The site posed a mixed chemical problem: nonpolar side chains lay among charged ones, next to loops and a strand with backbone groups available for hydrogen bonding. A binder had to cover the greasy surface without stranding its polar neighbours. The target was a YdhG-like domain-containing protein from a Tissierellia bacterium, and the binder was a nanobody. All structures were predicted, and the binding outcomes were computed from them rather than measured.

Target sequence: MKSNVDNYLEQNPRWKEIIIALRELLKPLDLAETISGGDISYTYQGRDVATIESLSRHVSLVFSKGVLLEDTDSVLEEPENGSIINRQLSFTTTEAVADRAEVIADFFDQAIELEKDGVKSVTEPDD

Starting nanobody: QVQLVETGGGLVQAGGSLRLSCAASGNVSGITLMGWYRQAPGKQRELVAAILNDGDLFYADSVQGRFTISRDNAKNAVYLQMNSLTPEDTAVYFCNARSPSSRGRGGQYYYWGQGTQVTVSS

This is the structural model for those sequences.
Amino acid sequence: MKSNVDNYLEQNPRWKEIIIALRELLKPLDLAETISGGDISYTYQGRDVATIESLSRHVSLVFSKGVLLEDTDSVLEEPENGSIINRQLSFTTTEAVADRAEVIADFFDQAIELEKDGVKSVTEPDD
Amino acid sequence: QVQLVETGGGLVQAGGSLRLSCAASGNVSGITLMGWYRQAPGKQRELVAAILNDGDLFYADSVQGRFTISRDNAKNAVYLQMNSLTPEDTAVYFCNARSPSSRGRGGQYYYWGQGTQVTVSS
Repeated sequence: MKSNVDNYLEQNPRWKEIIIALRELLKPLDLAETISGGDISYTYQGRDVATIESLSRHVSLVFSKGVLLEDTDSVLEEPENGSIINRQLSFTTTEAVADRAEVIADFFDQAIELEKDGVKSVTEPDD
Repeated sequence: QVQLVETGGGLVQAGGSLRLSCAASGNVSGITLMGWYRQAPGKQRELVAAILNDGDLFYADSVQGRFTISRDNAKNAVYLQMNSLTPEDTAVYFCNARSPSSRGRGGQYYYWGQGTQVTVSS
């Protein structure tokens, strides 16, 4: 029986090894892994933390509240879609995943703590 | 280089109010976010509130409805109005600012103030 993530990997064979490496780093974290919107989604108690996205030139690990993360080494990137809240890391090799393992773990610790603290946007749209 | 100066901390009775101010100076063009963090003794520093360039606001659950972040773009300053204070709000409050780095694809510089003590007595 194939999981939804197994199907995702079959549909993205170019990036399969990078995606597997990322999933191994995230496996010990208290996150739920699903497919959402065509990407691999990670949530903490139902709140969005990060996604793995397969793109034409790289794999992106996208933090949903990335702008709030402390990035002392200035390694997080703004996505090309113009989001001012999301931040990402881009990967083209499994060596890059391994080299950044501690930074990835630190960003996930921070991102999970934001959700534990209930950090949320204050929006009051009334159309 | 951006320098951040916090003011407005002090001692206040529970139920009282304080207003913190943080002014940014130096190379302030490009600041995309300003915010307040706090660190109580023996605890990790935590986000309290942030305001982005587009006016989006973020608050931690513990301060929602009691604290209000606001910004004066002409002065590159951010404020934190703290109402209905409790002893659990006692902490050093730090101002934070973030700007794009010159390293291309969206890297960020992070700037921190020295902190201002807020003490809420019962």

Numbering runs sequentially along each chain, not by an antibody scheme. In the starting model, the binder's CDR2 ran alongside the target's Lys120–Val122 strand, while CDR3 met the target's Val67–Leu76 stretch. All changes were made to the binder.

## Trial 1: D56T/G107K

The D56T/G107K variant was predicted to gain affinity over the start. In CDR3, Gly107 had formed a backbone hydrogen bond with the target's Leu76, whereas Lys107 rested against Ser74. In CDR2, Thr56 grazed the target's Ile85 and Ser121, where Asp56 had grazed Ile84 and Ile85. Removing a charge beside nonpolar residues may have helped. Both changes were carried forward.

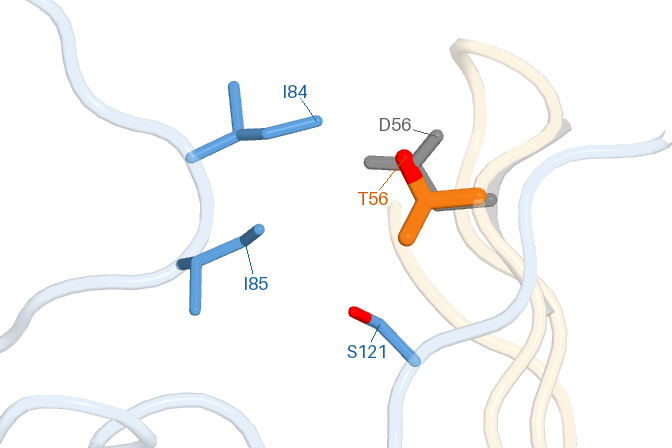
D56T, with the old side chain in gray, the new one in orange and the target's Ile84, Ile85 and Ser121 in blue. Each close-up shows one of several predicted models, with close polar atoms joined by dashes; a bond that most other predictions lack is treated as absent in the text.

## Trial 2: L57Y/Y110Q

L57Y/Y110Q compromised predicted affinity. Tyr57 kept the backbone hydrogen bond to the target's Val122 but lost leucine's packing against Val122 and Glu124. In CDR3, Gln110 preserved tyrosine's contacts with the target's Glu70 and Asp71. New contacts elsewhere evidently did not compensate, and the variant was dropped.

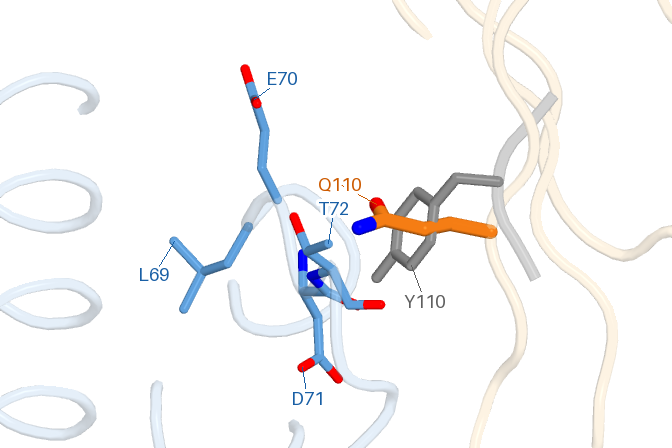
Y110Q beside the target's Leu69, Glu70, Asp71 and Thr72.

## Trial 3: Y59H/G106R/Y110P

For modelled binding, Y59H/G106R/Y110P was very harmful. His59 retained the backbone bond to the target's Lys120 but no longer covered Val122. Pro110, lacking tyrosine's reach and hydroxyl, let go of the target's Glu70 and Asp71. These losses probably outweighed a new bond from the Arg106 backbone to the target's Ser74.

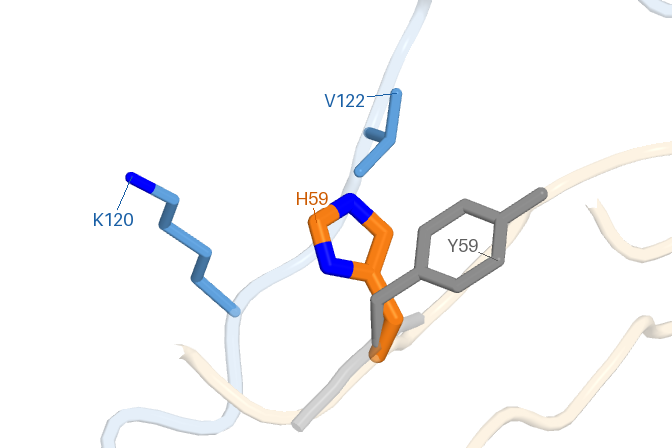
Y59H with the target's Lys120 and Val122.

## Trial 4: N53S/G106E/Q108N

The N53S/G106E/Q108N variant was expected to roughly match the best design so far. Ser53 and Glu106 only brushed the target, at Ile84 and Ser74, and Asn108 kept the backbone bond that glutamine had made to Ser74. Little moved at the interface, and nothing was adopted.

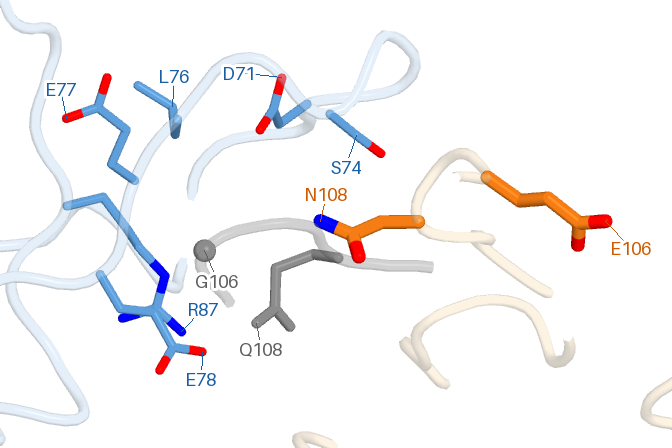
Q108N and G106E near the target's Asp71, Ser74, Leu76, Glu77, Glu78 and Arg87.

## Trial 5: D54Y/F58L/R98W

Predicted affinity fell sharply with D54Y/F58L/R98W, and the variant could not be placed reliably on the target. Asp54 had lain against the target's Ile84, and Phe58 had filled a patch including Leu68, Ile85 and Val119. In CDR3, Arg98 had hydrogen-bonded to the backbone of the target's Val67, Leu68 and Leu69, an arrangement that tryptophan's single side-chain donor was unlikely to reproduce.

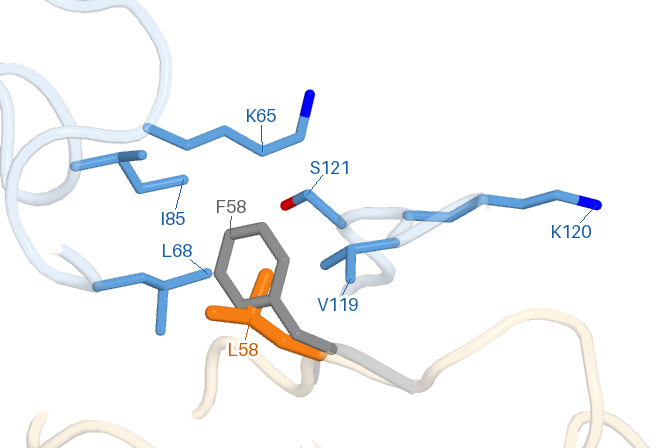
F58L amid the target's Lys65, Leu68, Ile85, Val119, Lys120 and Ser121.

## Trial 6: L57I/G106E/Q108N

L57I/G106E/Q108N was beneficial for predicted binding. Ile57 kept the bond and packing with the target's Val122, and Glu106 remained peripheral. Asn108 now hydrogen-bonded to the backbone of the target's Asp71 and leaned on Ser74. Branched isoleucine suits strands, but the same CDR3 pair had been neutral alongside N53S, so the gain could not be assigned to one change. All three were carried forward.

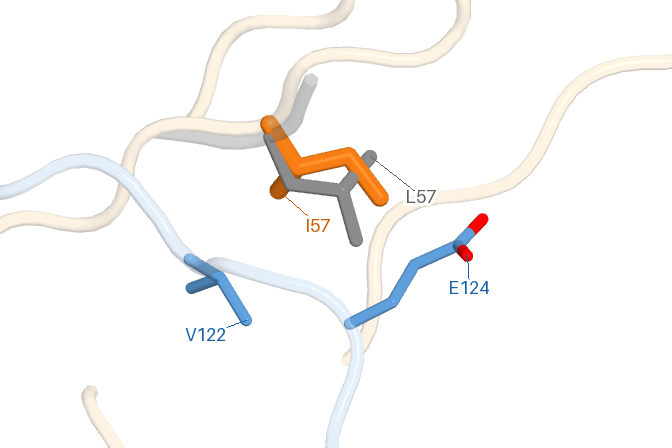
L57I next to the target's Val122 and Glu124.

## Trial 7: I57W/R105K/N108H/Y110G

The I57W/R105K/N108H/Y110G variant was predicted to lose much affinity. Trp57 still held the target's Val122, and position 105 stayed clear of the interface. His108 kept to the target's Ser74 but lost the Asp71 bond, while Gly110 gave up both Glu70 and Asp71. Releasing this acidic loop was a plausible cause, although the binder's Phe58 and Tyr59 also shed some packing.

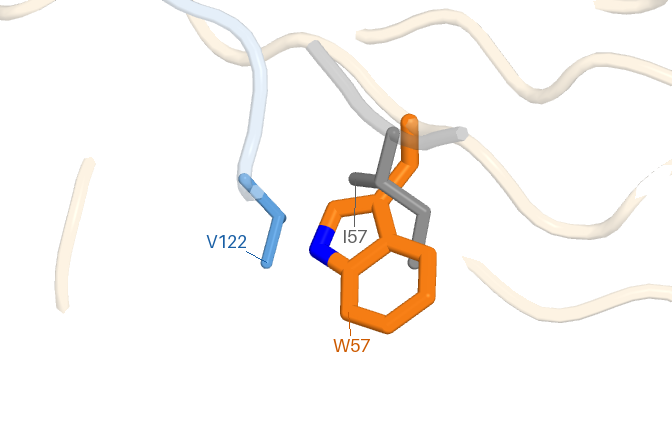
I57W against the target's Val122.

## Trial 8: F58P/R98Y/R105L/Y110F

F58P/R98Y/R105L/Y110F severely compromised computed affinity and left no trustworthy bound arrangement. Arg105 had made no lasting contact, but the other changes removed Phe58's ring, Arg98's guanidinium and the Tyr110 hydroxyl, the likely donor to the target's Asp71 backbone. Proline may also have distorted the CDR2 strand.

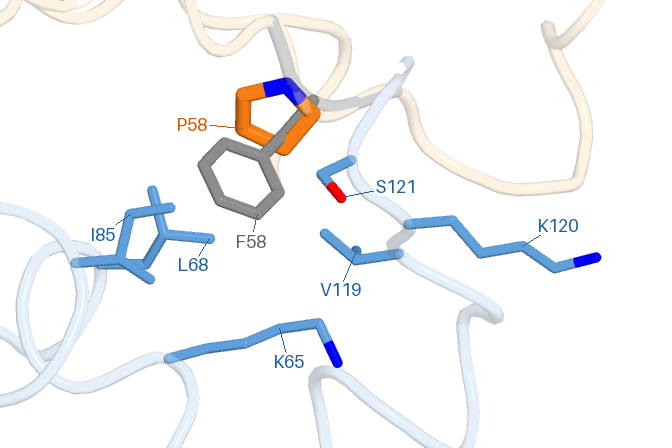
F58P, laid onto the earlier design's pose, with the target's Lys65, Leu68, Ile85 and Val119–Ser121.

## Trial 9: L33M/Y59F/Y110T

For modelled binding, L33M/Y59F/Y110T was harmful. Met33 in CDR1 sat more firmly on the target's Val67, and Phe59 preserved tyrosine's contacts. The short Thr110, however, only skimmed the target's Asp71, and Asn108 slipped off Ser74. This looser grip probably cost more than the framework recovered, even with a salt bridge from the binder's Arg45 to the target's Glu70.

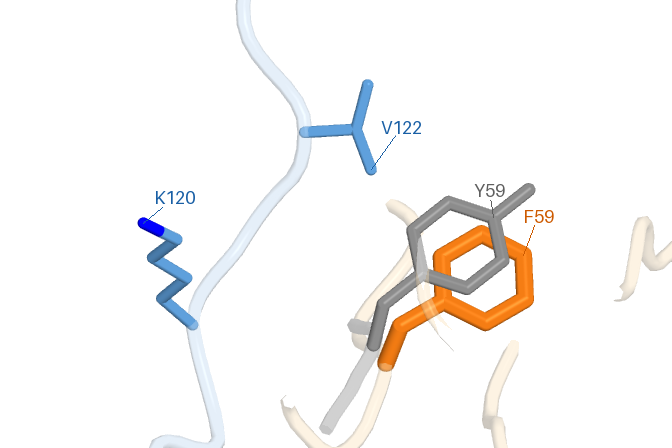
Y59F with the target's Lys120 and Val122.

## Trial 10: L52G/I57Y

The L52G/I57Y variant was expected to bind far more weakly. Leu52 in CDR2 had covered the target's Val67 and Ile84, and glycine had no side chain to do so. Tyr57 kept the target's Val122 and reached Pro125, but Phe58 shifted and Tyr59 lost packing. The vacated nonpolar space offered a likely explanation.

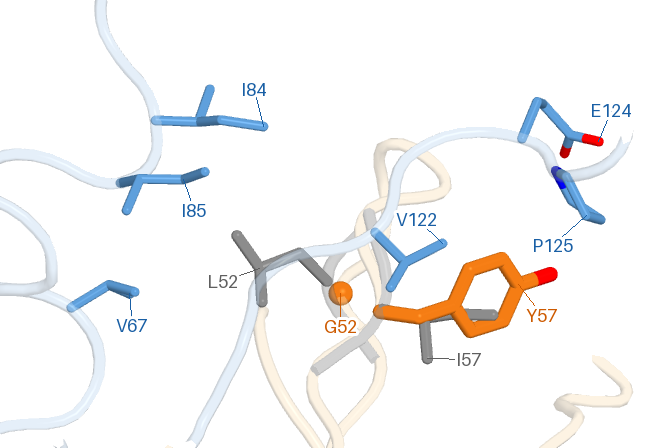
I57Y and L52G with the target's Val67, Ile84, Ile85, Val122, Glu124 and Pro125.

## Trial 11: L33V/P100L/S101A/S102T

Predicted affinity improved with L33V/P100L/S101A/S102T. CDR3 positions 100–102 had previously made no consistent contact. Now Leu100 lay against the target's Val67, the Ala101 backbone hydrogen-bonded to Arg87, and Thr102 brushed Glu78. Val33, like the leucine before it, touched only lightly. The added nonpolar cover and hydrogen bond plausibly produced the gain, and all four changes were carried forward.

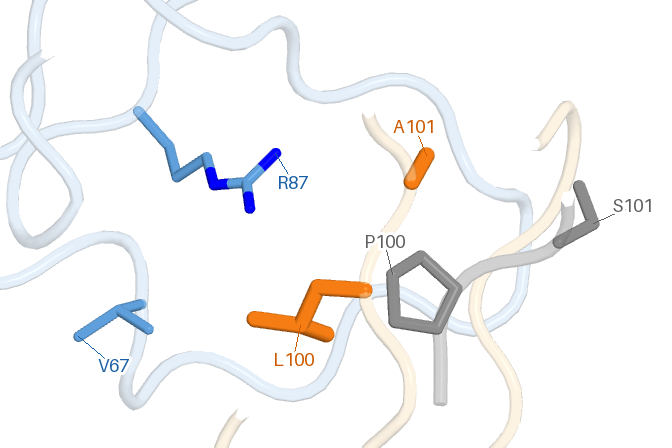
P100L and S101A with the target's Val67 and Arg87.

## Trial 12: G55V/F58H/R98F

G55V/F58H/R98F was very harmful to computed binding, and no dependable complex emerged. Gly55 had scarcely met the target's Glu124. Histidine at 58 offered a more polar ring to a largely greasy patch, and phenylalanine at 98 had no side-chain donor for the target's Val67–Leu69 backbone. Any of the changes could have contributed.

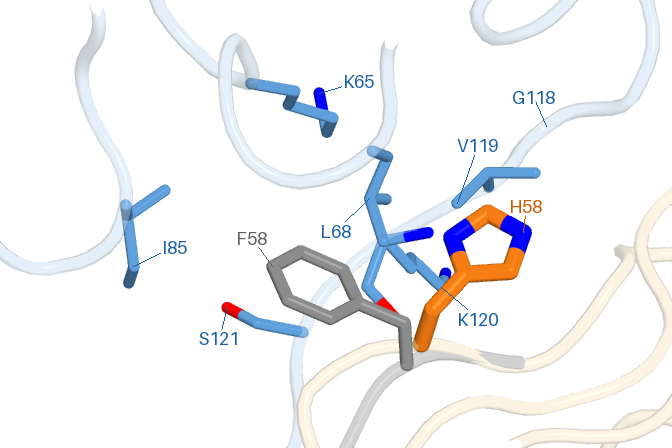
F58H, laid onto the earlier design's pose, with the target's Lys65, Leu68, Ile85 and Gly118–Ser121.

## Trial 13: I57L/R105G/K107R

The I57L/R105G/K107R variant was predicted to keep about the same affinity. Leu57 retained the backbone bond to the target's Val122, though its packing was confined to Glu124. Position 105 remained out of contact, and Arg107 traded a light touch on the target's Ser74 for a bond to the Thr72 backbone. These positions seemed tolerant, and the changes were not kept.

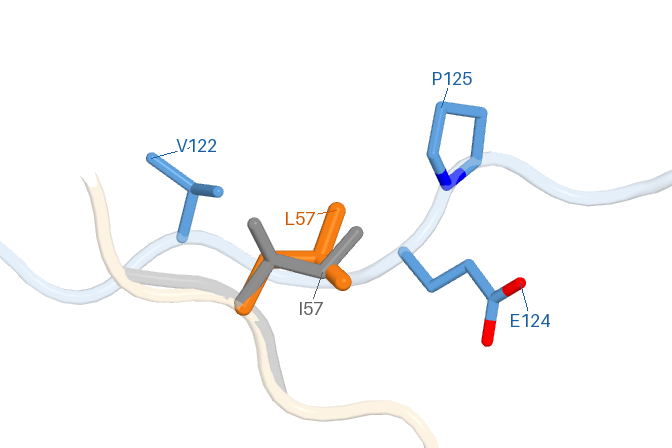
I57L beside the target's Val122, Glu124 and Pro125.

## Trial 14: F58L/S99K

F58L/S99K left modelled affinity essentially unaltered. Leu58 lost the target's Leu68 but covered the rest of phenylalanine's patch, and the binder's Leu52 picked up the target's Ile85. Lys99, like serine, stayed off the target. An aromatic ring at 58 was thus apparently dispensable here, though the best design so far retained it.

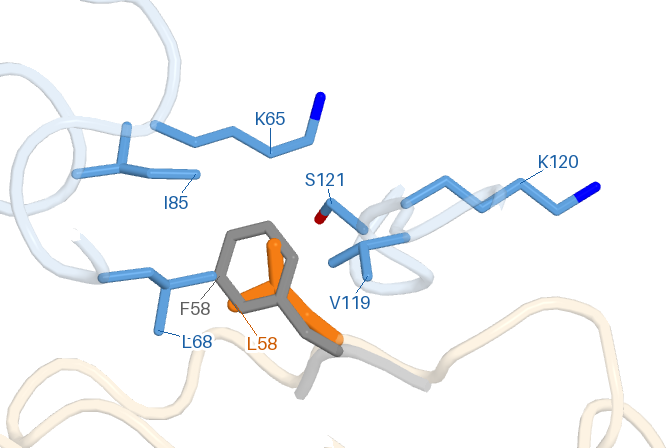
F58L among the target's Lys65, Leu68, Ile85 and Val119–Ser121.

## Trial 15: D54S/F58L/A101L

For predicted binding, D54S/F58L/A101L was strongly harmful. Ser54 hardly reached the target's Ile84, Leu101 lost the backbone bond to Arg87, and Leu58 held only Val119–Ser121. Since F58L had just been tolerated, its companions, or their combination with it, were the likelier cause.

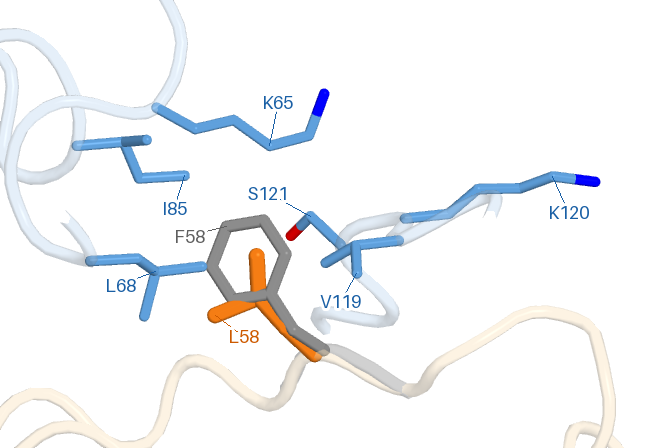
F58L facing the target's Lys65, Leu68, Ile85 and Val119–Ser121.

## Trial 16: A50W/R98M

The A50W/R98M variant was expected to lose a great deal of affinity, and its position on the target was unresolved. Methionine resembles arginine in its flexible stem but could not donate its hydrogen bonds to the target's Val67–Leu69 backbone. Tryptophan might also have crowded the target's Leu68, which the small Ala50 had just touched.

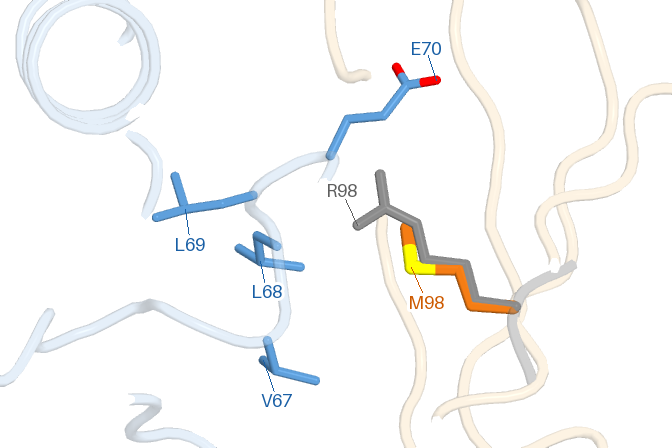
R98M, laid onto the earlier design's pose, with the target's Val67, Leu68, Leu69 and Glu70.

## Trial 17: I51F/D54A/F58L

I51F/D54A/F58L compromised predicted affinity. Phe51, like isoleucine, only grazed the target's Glu124. Ala54 largely withdrew from the target's Ile84, and Leu58 lost Ile85. Thinner cover over this isoleucine pair, also seen in trial 15, may explain the decline.

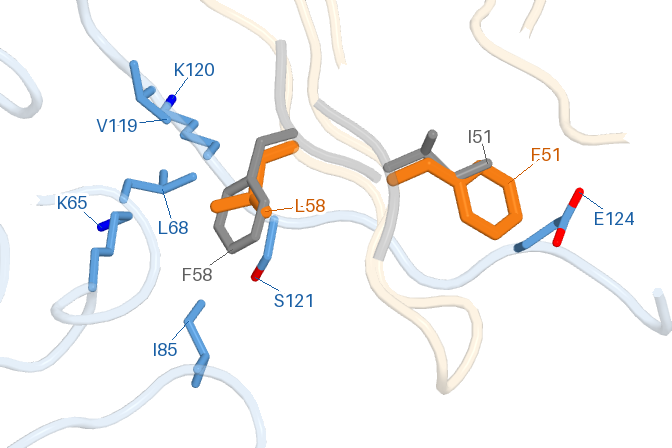
F58L and I51F with the target's Lys65, Leu68, Ile85, Val119–Ser121 and Glu124.

## What the predictions favored

The best design overall came from trial 11 and carried L33V/D56T/L57I/P100L/S101A/S102T/G106E/G107K/Q108N. It had a confidently modelled interface and was predicted to bind far better than the start.

Final nanobody: QVQLVETGGGLVQAGGSLRLSCAASGNVSGITVMGWYRQAPGKQRELVAAILNDGTIFYADSVQGRFTISRDNAKNAVYLQMNSLTPEDTAVYFCNARSLATRGREKNYYYWGQGTQVTVSS

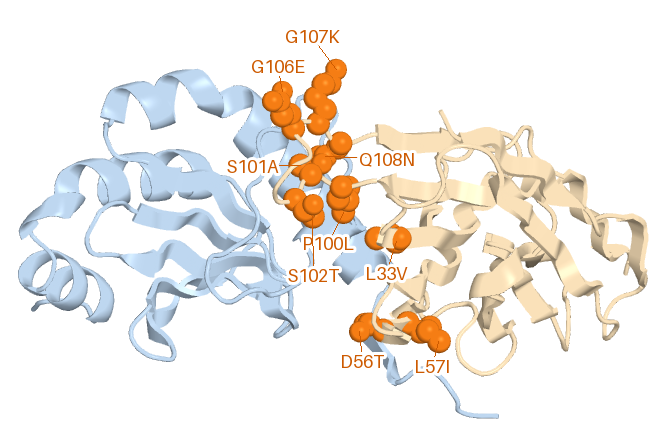
The final complex, with the target in pale blue, the binder in pale orange and side chains that differ from the start as orange spheres.

The predictions favored nonpolar cover for the target's Val67, Leu68, Ile84, Ile85 and Val119, supplied by the binder's Leu47, Leu52, Phe58 and Leu100, with Asp54 also lying against Ile84. Leucine could sometimes stand in at 58. Backbone bonds from binder positions 57, 59 and 61 held the target's Val122, Lys120 and Asp117, and the better designs had isoleucine or leucine at 57 and tyrosine at 59.

The target's loop backbone favored hydrogen-bond donors: the binder's Arg98 for Val67–Leu69, and Tyr110 and Asn108 for Asp71. A small alanine at 101 accompanied the bond to the target's Arg87, while binder positions 99 and 105 appeared permissive.

The models argued against replacing Arg98, Tyr110 or Asp54, emptying position 52, or putting an aromatic residue at 57. Every such variant fared worse, although each carried other changes too, so these cautions remained inferences.